Scientist: The target is the E. coli PTS system N,N'-diacetylchitobiose-specific EIIA component: MMDLDNIPDTQTEAEELEEVVMGLIINSGQARSLAYAALKQAKQGDFAAAKAMMDQSRMALNEAHLVQTKLIEGDAGEGKMKVSLVLVHAQDHLMTSMLARELITELIELHEKLKA

The starting antibody Fv, numbered sequentially along each chain, is: VH: QVQLVQSGAEVKKPGASVKVSCKAFGYMSPDLGLHWVRQAPGQGLEWVGWIYFILGLPRYAQKFQGRVTMTRDTSISTAYMELSRLRSDDTAVYYCARGLDYTALGLASWGQGTMVTVSS VL: DIQMTQSPSSVSASVGDRVTIACQASQYIRFTMNWYQQRPGKAPQLLIYAAFVRPSGVPSRFSGSGSGTDFTLTINSLQPEDFATYYCQQFYYPKWTFGGGTKLEIK

Colleague: Every structure and outcome here is a computed prediction, with no experimental measurement behind it.

Scientist: Take H:D101→Y/L:Y49→H, with H: and L: marking the heavy and light chains and target residues left unprefixed. H:D101 hydrogen-bonds to S33, and framework residue L:Y49 grazes A37 and K40. Would ordering this give me a better binder?

Colleague: No, a worse one is predicted. H:Y101 only brushes S33 and Y36, L:H49 brushes L34, and the antibody settles differently on the target. Losing the S33 hydrogen bond may matter, but neither mutation is isolated. The start remains the running best.

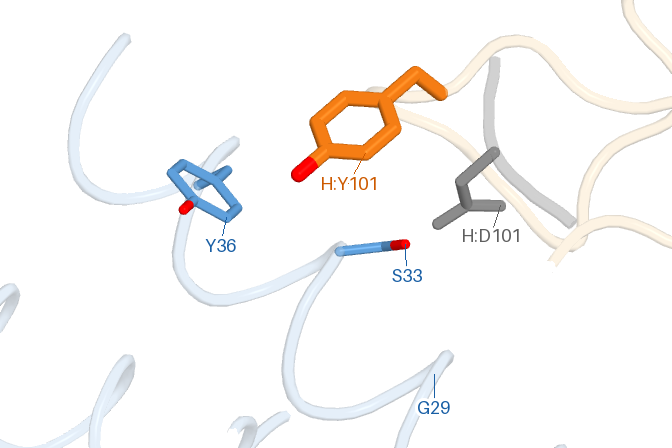
H:D101→Y near G29, S33 and Y36, with the old side chain gray, the new one orange and target residues blue. Each close-up shows one of several predicted models, with close polar atoms joined by dashes; the text follows the consensus of the predictions, so the two can differ.

Scientist: I'm planning to introduce L:V53→W in CDR-L2, where the valine rests against M53. What happens to binding?

Colleague: Predicted binding increases, and this becomes the running best. Tryptophan covers A49, A52 and M53 and hydrogen-bonds to Q56. The small alanines probably leave room on the helix for a broad ring, which buries nonpolar surface while offering a hydrogen-bond donor.

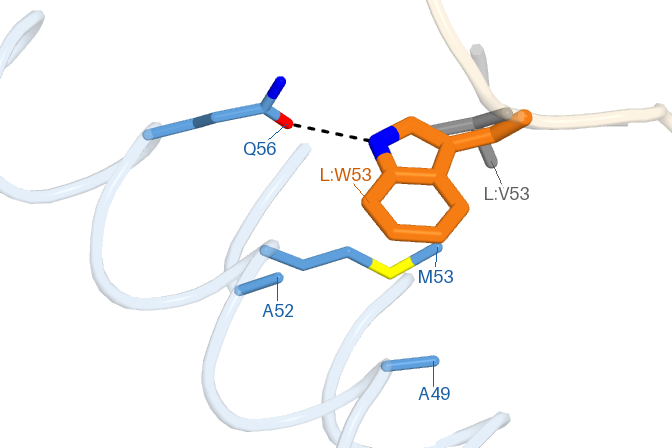
L:V53→W beside A49, A52, M53 and Q56, with the old binder overlaid on the new pose.

Scientist: Give me a call on H:L55→F in CDR-H2, where leucine contacts V86 and H89: keep, cut, or indifferent?

Colleague: Indifferent; modelled binding is flat, so leucine stays. Phenylalanine also reaches L85, but H:Y52 loses its hydrogen bond to H93 and H:L57 leaves M22. The gains and losses may cancel.

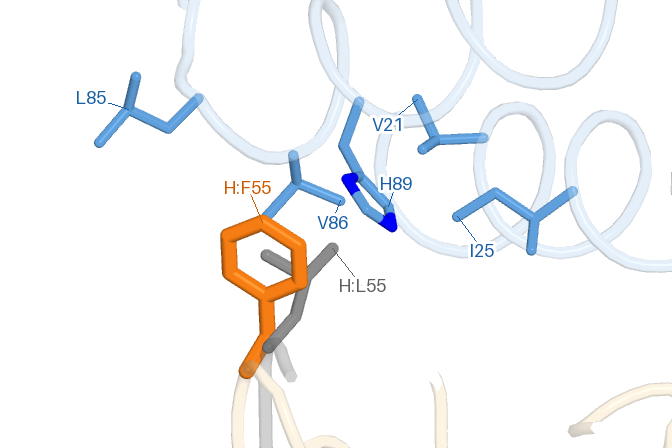
H:L55→F among V21, I25, L85, V86 and H89.

Scientist: L:Y93→T replaces a CDR-L3 tyrosine that lies against E19, M22, G23 and I26 and hydrogen-bonds to the E19 backbone. Does it improve complementarity?

Colleague: No, predicted binding is unchanged, and it isn't adopted. Threonine makes no lasting contact, so the tyrosine seems less important than it looks. New heavy-chain hydrogen bonds to H89 and S33 may compensate.

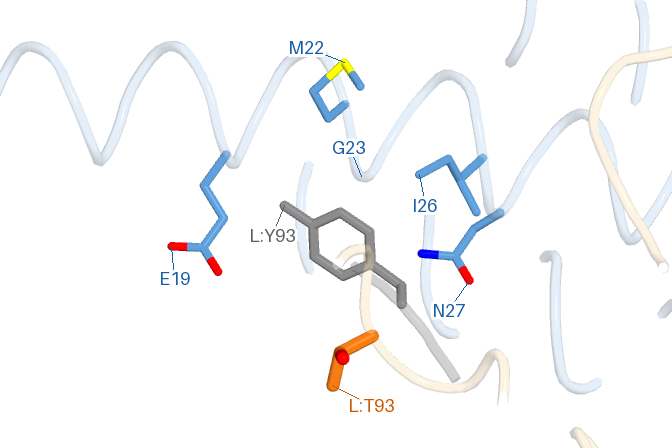
L:Y93→T facing E19, M22, G23, I26 and N27.

Scientist: What's the verdict on L:S56→Y, at a CDR-L2 serine that just reaches K40?

Colleague: Neutral. Computed binding is unchanged, so serine stays. The tyrosine finds no stable partner, which suggests that extra bulk at this edge has little to rest against.

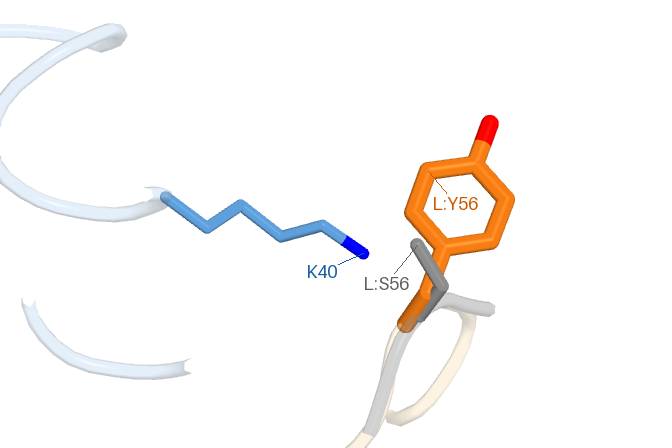
L:S56→Y with target residue K40.

Scientist: In H:T103→G/L:R30→S, the CDR-H3 threonine grazes S33 and the CDR-L1 arginine forms a salt bridge with E63. Were the binder to carry both mutations, how would it fare?

Colleague: Likely on par with the running best, which stands. The glycine backbone hydrogen-bonds to S33, while L:S30 loses the bridge and only skims M59. Either these offset each other or the bridge is worth little, as is common near solvent.

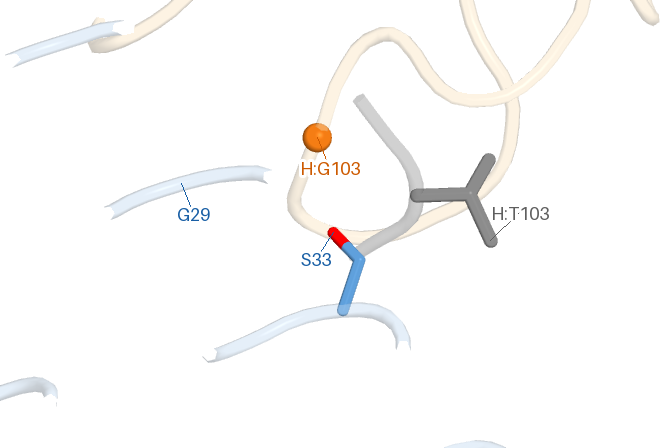
H:T103→G beside G29 and S33.

Scientist: Consider H:Y52→F/H:L57→F/H:T103→G. In CDR-H2, H:Y52 contacts M22, I25 and H89 and hydrogen-bonds to H89 and H93, while H:L57 meets E18 and M22. H:T103 grazes S33. Would ordering this get me a better binder?

Colleague: No, an equivalent one is predicted, so nothing carries forward. Without the hydroxyl, H:F52 loses both histidine bonds and sits against M22, I25 and I26. H:F57 adds V21 and V86, and the H:G103 backbone bonds to S33. Extra nonpolar contact may balance the polar losses.

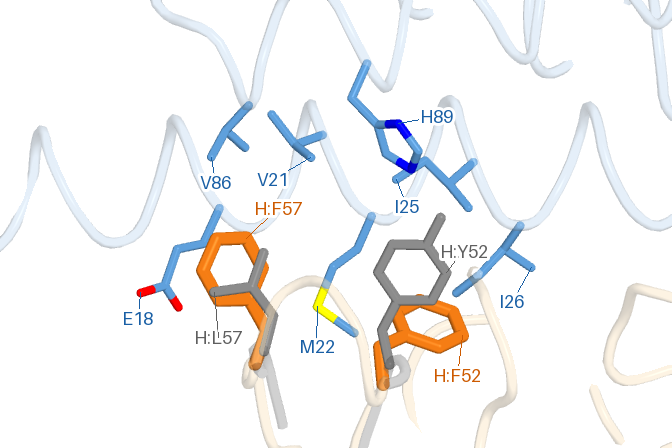
H:Y52→F/H:L57→F among E18, V21, M22, I25, I26, V86 and H89.

Scientist: I'm planning L:Y93→N, replacing the tyrosine that spans E19, M22, G23 and I26. What happens to binding?

Colleague: Predicted binding stays put, as does the running best. Asparagine, like threonine, has no lasting hold on the target, again suggesting that this ring is dispensable.

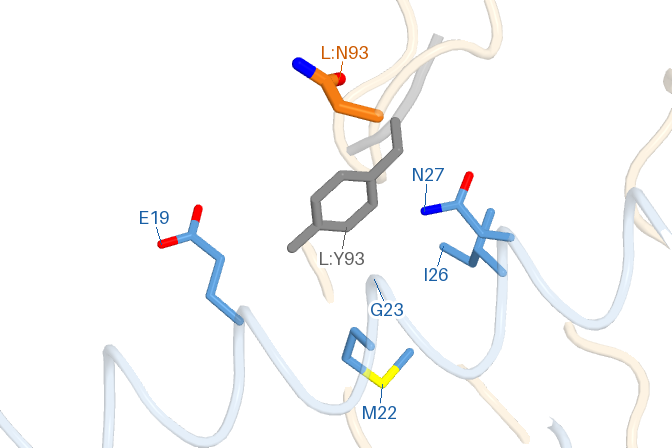
L:Y93→N facing E19, M22, G23, I26 and N27.

Scientist: Give me a call on H:Y102→D/L:W53→T/L:F91→E. H:Y102 brushes S33 and Y36, L:W53 covers A49, A52 and M53 and bonds to Q56, and L:F91 in CDR-L3 leans on Q30. Keep, cut, or indifferent?

Colleague: Cut; modelled binding worsens. L:T53 retains only M53, while H:D102 and L:E91 merely graze R32 and Q30, respectively. Losing the tryptophan is a plausible cause, though the new negative charges could contribute.

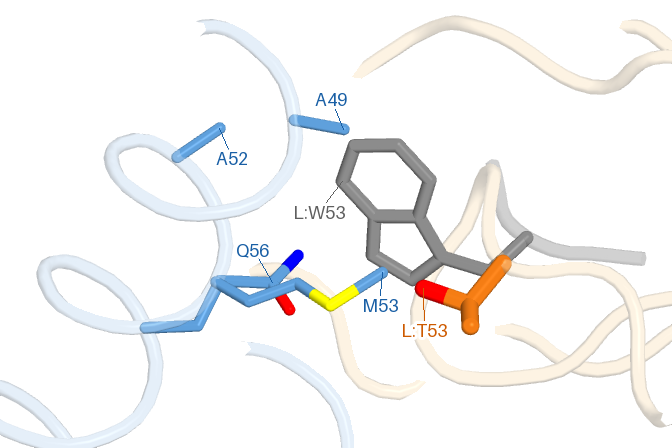
L:W53→T beside A49, A52, M53 and Q56.

Scientist: Does H:L105→F/L:Y49→I/L:W53→I improve complementarity? H:L105 in CDR-H3 contacts Q30, S33 and L34, L:Y49 skims A37 and M53, and L:W53 holds A49, A52, M53 and Q56.

Colleague: No, predicted binding worsens greatly, so it's dropped. H:F105 keeps only S33, L:I49 has no stable contact, L:I53 meets Q41 and M53, and the antibody repositions. A branched side chain probably can't replace the flat indole, but all three mutations may share the blame.

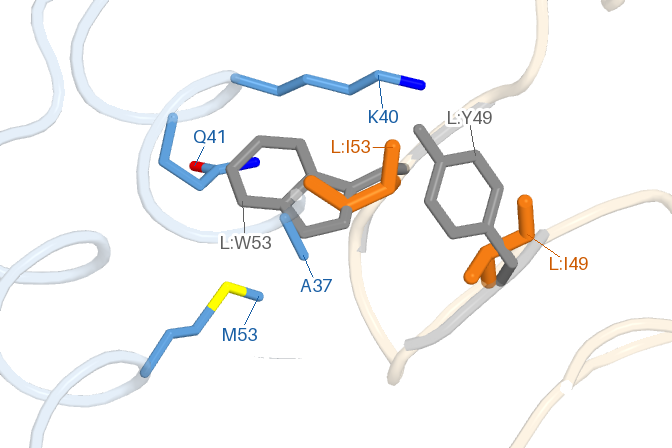
L:W53→I/L:Y49→I near A37, K40, Q41 and M53, with the old binder overlaid on the new pose.

Scientist: What's the verdict on L:W53→T/L:Y93→T? The tryptophan engages A49, A52, M53 and Q56, and the tyrosine E19, M22, G23 and I26.

Colleague: Unfavourable, with far weaker predicted binding, so both aromatics stay. L:T53 touches just M53, and L:T93 disengages. Since L:Y93→T alone is neutral, the tryptophan's loss is the likelier cause, although the two could compound.

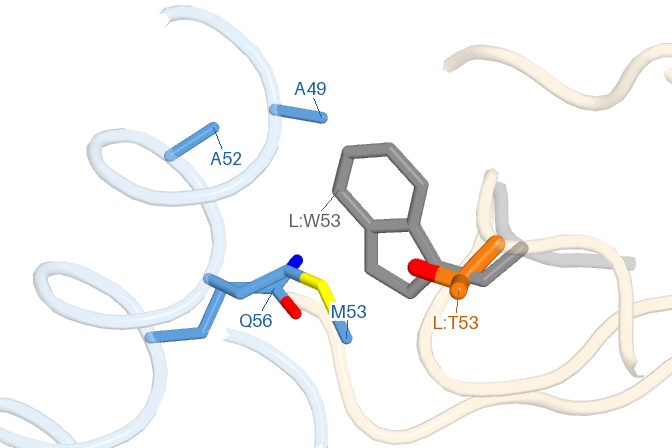
L:W53→T against A49, A52, M53 and Q56.

Scientist: Were the binder to carry L:F52→S/L:W53→T, how would it fare? L:F52 only brushes Q56, next to the tryptophan on its alanine and methionine patch.

Colleague: Likely far worse than the running best, which stands. L:S52 makes no steady contact, L:T53 again keeps only M53, and salt bridges to E18 and E63 disappear elsewhere. With both rings gone, CDR-L2 probably covers too little of this helix.

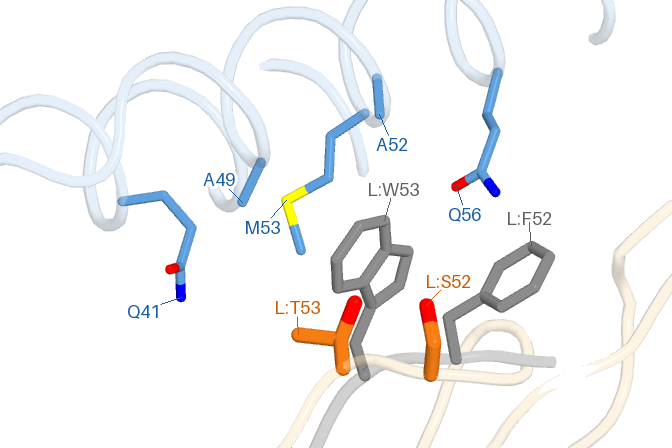
L:F52→S/L:W53→T near Q41, A49, A52, M53 and Q56.

Scientist: Would ordering H:L55→F/H:L57→F/L:P94→L give me a better binder than I have now? H:L55 contacts V86 and H89, H:L57 contacts E18 and M22, and L:P94 in CDR-L3 currently has no stable partner.

Colleague: Yes, a slightly better one is predicted, and it becomes the running best. H:F55 keeps the same partners, H:F57 adds V21 and V86, and L:L94 reaches E19, M22 and I26. Fuller nonpolar packing around M22 may explain the gain, but no single mutation can take the credit.

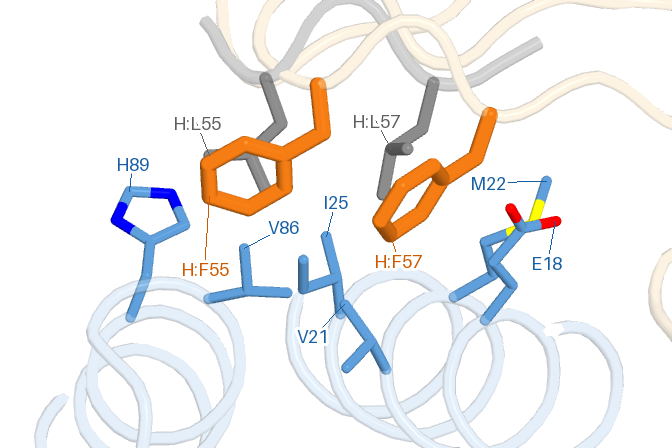
H:L55→F/H:L57→F among E18, V21, M22, I25, V86 and H89.

Scientist: I'm planning H:T103→G by itself, where threonine still grazes S33. What happens to binding?

Colleague: Computed binding stays put, so it isn't adopted. Glycine only skims I26. Its neighbours H:D101 and H:Y102 gain hydrogen bonds to S33 and R32, respectively, but these bring no evident benefit.

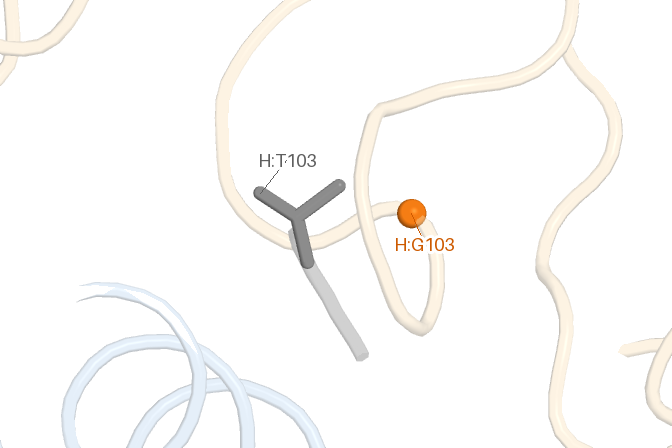
H:T103→G, with the old binder overlaid on the new pose and no target residue close enough to draw.

Scientist: Give me a call on H:D31→I/H:T103→N/L:W53→Y. H:D31 in CDR-H1 hydrogen-bonds to H89 and H93, H:T103 grazes S33, and L:W53 covers A49, A52, M53 and Q56. Keep, cut, or indifferent?

Colleague: Cut; predicted binding worsens sharply. H:I31 touches I25 and H93 without the hydrogen bonds, and H:N103 brushes I26. L:Y53 keeps M53 and the Q56 bond but misses both alanines. A smaller aromatic may be insufficient, though the lost histidine bonds could matter as well.

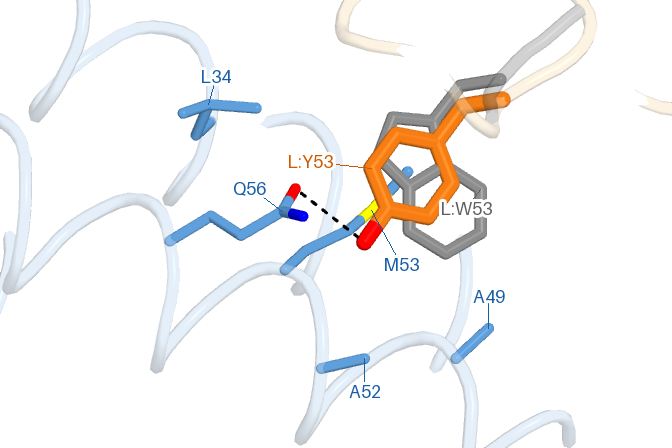
L:W53→Y beside L34, A49, A52, M53 and Q56.

Scientist: Does L:Y49→R improve complementarity? That framework tyrosine lightly touches A37 and M53.

Colleague: No, modelled binding worsens, so tyrosine stays. Arginine only grazes S33, and H:L105 loses S33 and L34. The tyrosine may support the nearby loops in a way a flexible, charged side chain can't. That also fits the poorer variants with histidine or isoleucine here, though those carry other mutations.

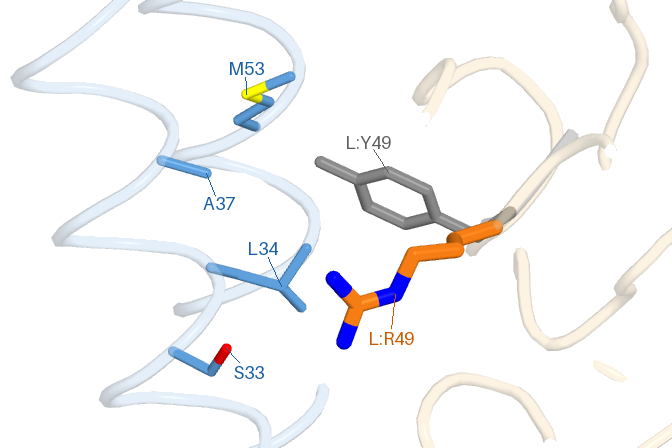
L:Y49→R near S33, L34, A37 and M53.

Scientist: What's the verdict on H:Y102→D/L:R30→S/L:Y93→T? H:Y102 skims S33, L:R30 contacts M59 and pairs with E63, and L:Y93 now rests on E19 and G23.

Colleague: Neutral. Predicted binding is unchanged, and the running best stands. H:D102 brushes A37, L:S30 brushes M59, and L:T93 lets go. All three positions appear tolerant, so the earlier setback involving H:Y102→D more likely comes from its companion mutations.

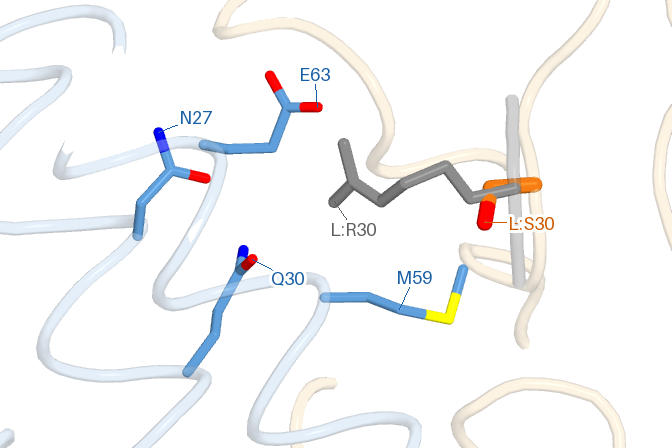
L:R30→S near N27, Q30, M59 and E63.

Scientist: Were the binder to carry H:F57→I/H:T103→G/L:W53→T, how would it fare? H:F57 spans E18, V21, M22 and V86, H:T103 grazes S33, and L:W53 holds A49, A52, M53 and Q56.

Colleague: Likely worse than the running best, so it's set aside. H:I57 loses V21, H:G103 has no lasting contact, and L:T53 keeps only M53. As the glycine alone is neutral, the reduced coverage from removing one or both rings is the probable cost.

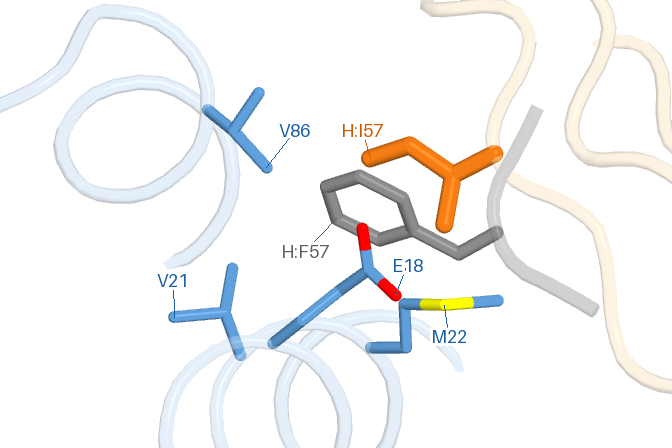
H:F57→I among E18, V21, M22 and V86.

Scientist: Would ordering H:T103→G/L:F52→S give me a better binder? The threonine just reaches S33, and the phenylalanine just reaches Q56.

Colleague: Yes, a slightly better one is predicted, and it becomes the running best. H:G103 skims I26 and L:S52 has no stable partner, while H:D101 gains a hydrogen bond to S33 and H:Y102 settles against R32. Glycine alone makes similar changes without a gain, so the contacts don't really explain this result.

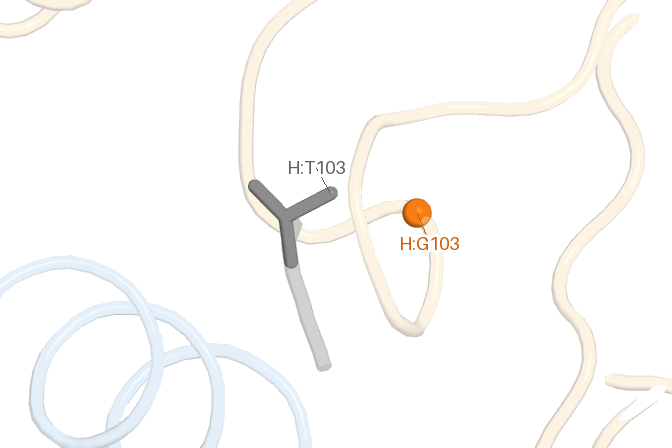
H:T103→G, with the old binder superposed on the new pose and no target residue near enough to show.

Scientist: Which design is best overall?

Colleague: That one, carrying H:L55→F/H:L57→F/H:T103→G/L:F52→S/L:V53→W/L:P94→L. It is predicted to bind far better than the start, with a confidently modelled interface: VH: QVQLVQSGAEVKKPGASVKVSCKAFGYMSPDLGLHWVRQAPGQGLEWVGWIYFIFGFPRYAQKFQGRVTMTRDTSISTAYMELSRLRSDDTAVYYCARGLDYGALGLASWGQGTMVTVSS VL: DIQMTQSPSSVSASVGDRVTIACQASQYIRFTMNWYQQRPGKAPQLLIYAASWRPSGVPSRFSGSGSGTDFTLTINSLQPEDFATYYCQQFYYLKWTFGGGTKLEIK

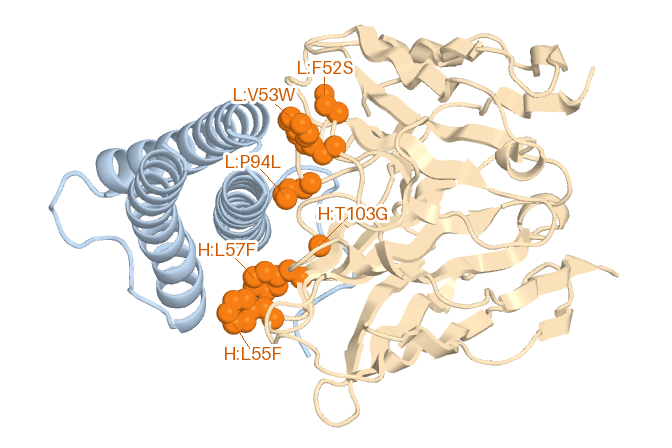
The final complex, with the target pale blue, the binder pale orange and side chains that differ from the start as orange spheres.

Scientist: So what does this target want from a binder?

Colleague: The predictions most clearly favour tryptophan at L:53, lying across A49, A52 and M53 and hydrogen-bonding to Q56. It helps on its own, and every variant replacing it fares worse, though always alongside other mutations. They more mildly favour H:F55, H:F57 and L:L94 as a group, joining H:W50 on the nonpolar surface formed by V21, M22, I26 and V86. Small residues at H:103 and L:52 help slightly as a pair.

The final model also has H:D31 and H:Y52 bonding at the H89 and H93 site, H:D101 bonding to S33, and H:L105 against Q30 and S33, though their separate contributions remain uncertain.

The predictions argue against shrinking L:W53 or replacing L:Y49, despite that tyrosine's light contact, and bulk at L:56 earns nothing. L:R30, L:Y93 and H:Y102 tolerate the smaller residues tried, so a visible contact is not necessarily one the binder needs.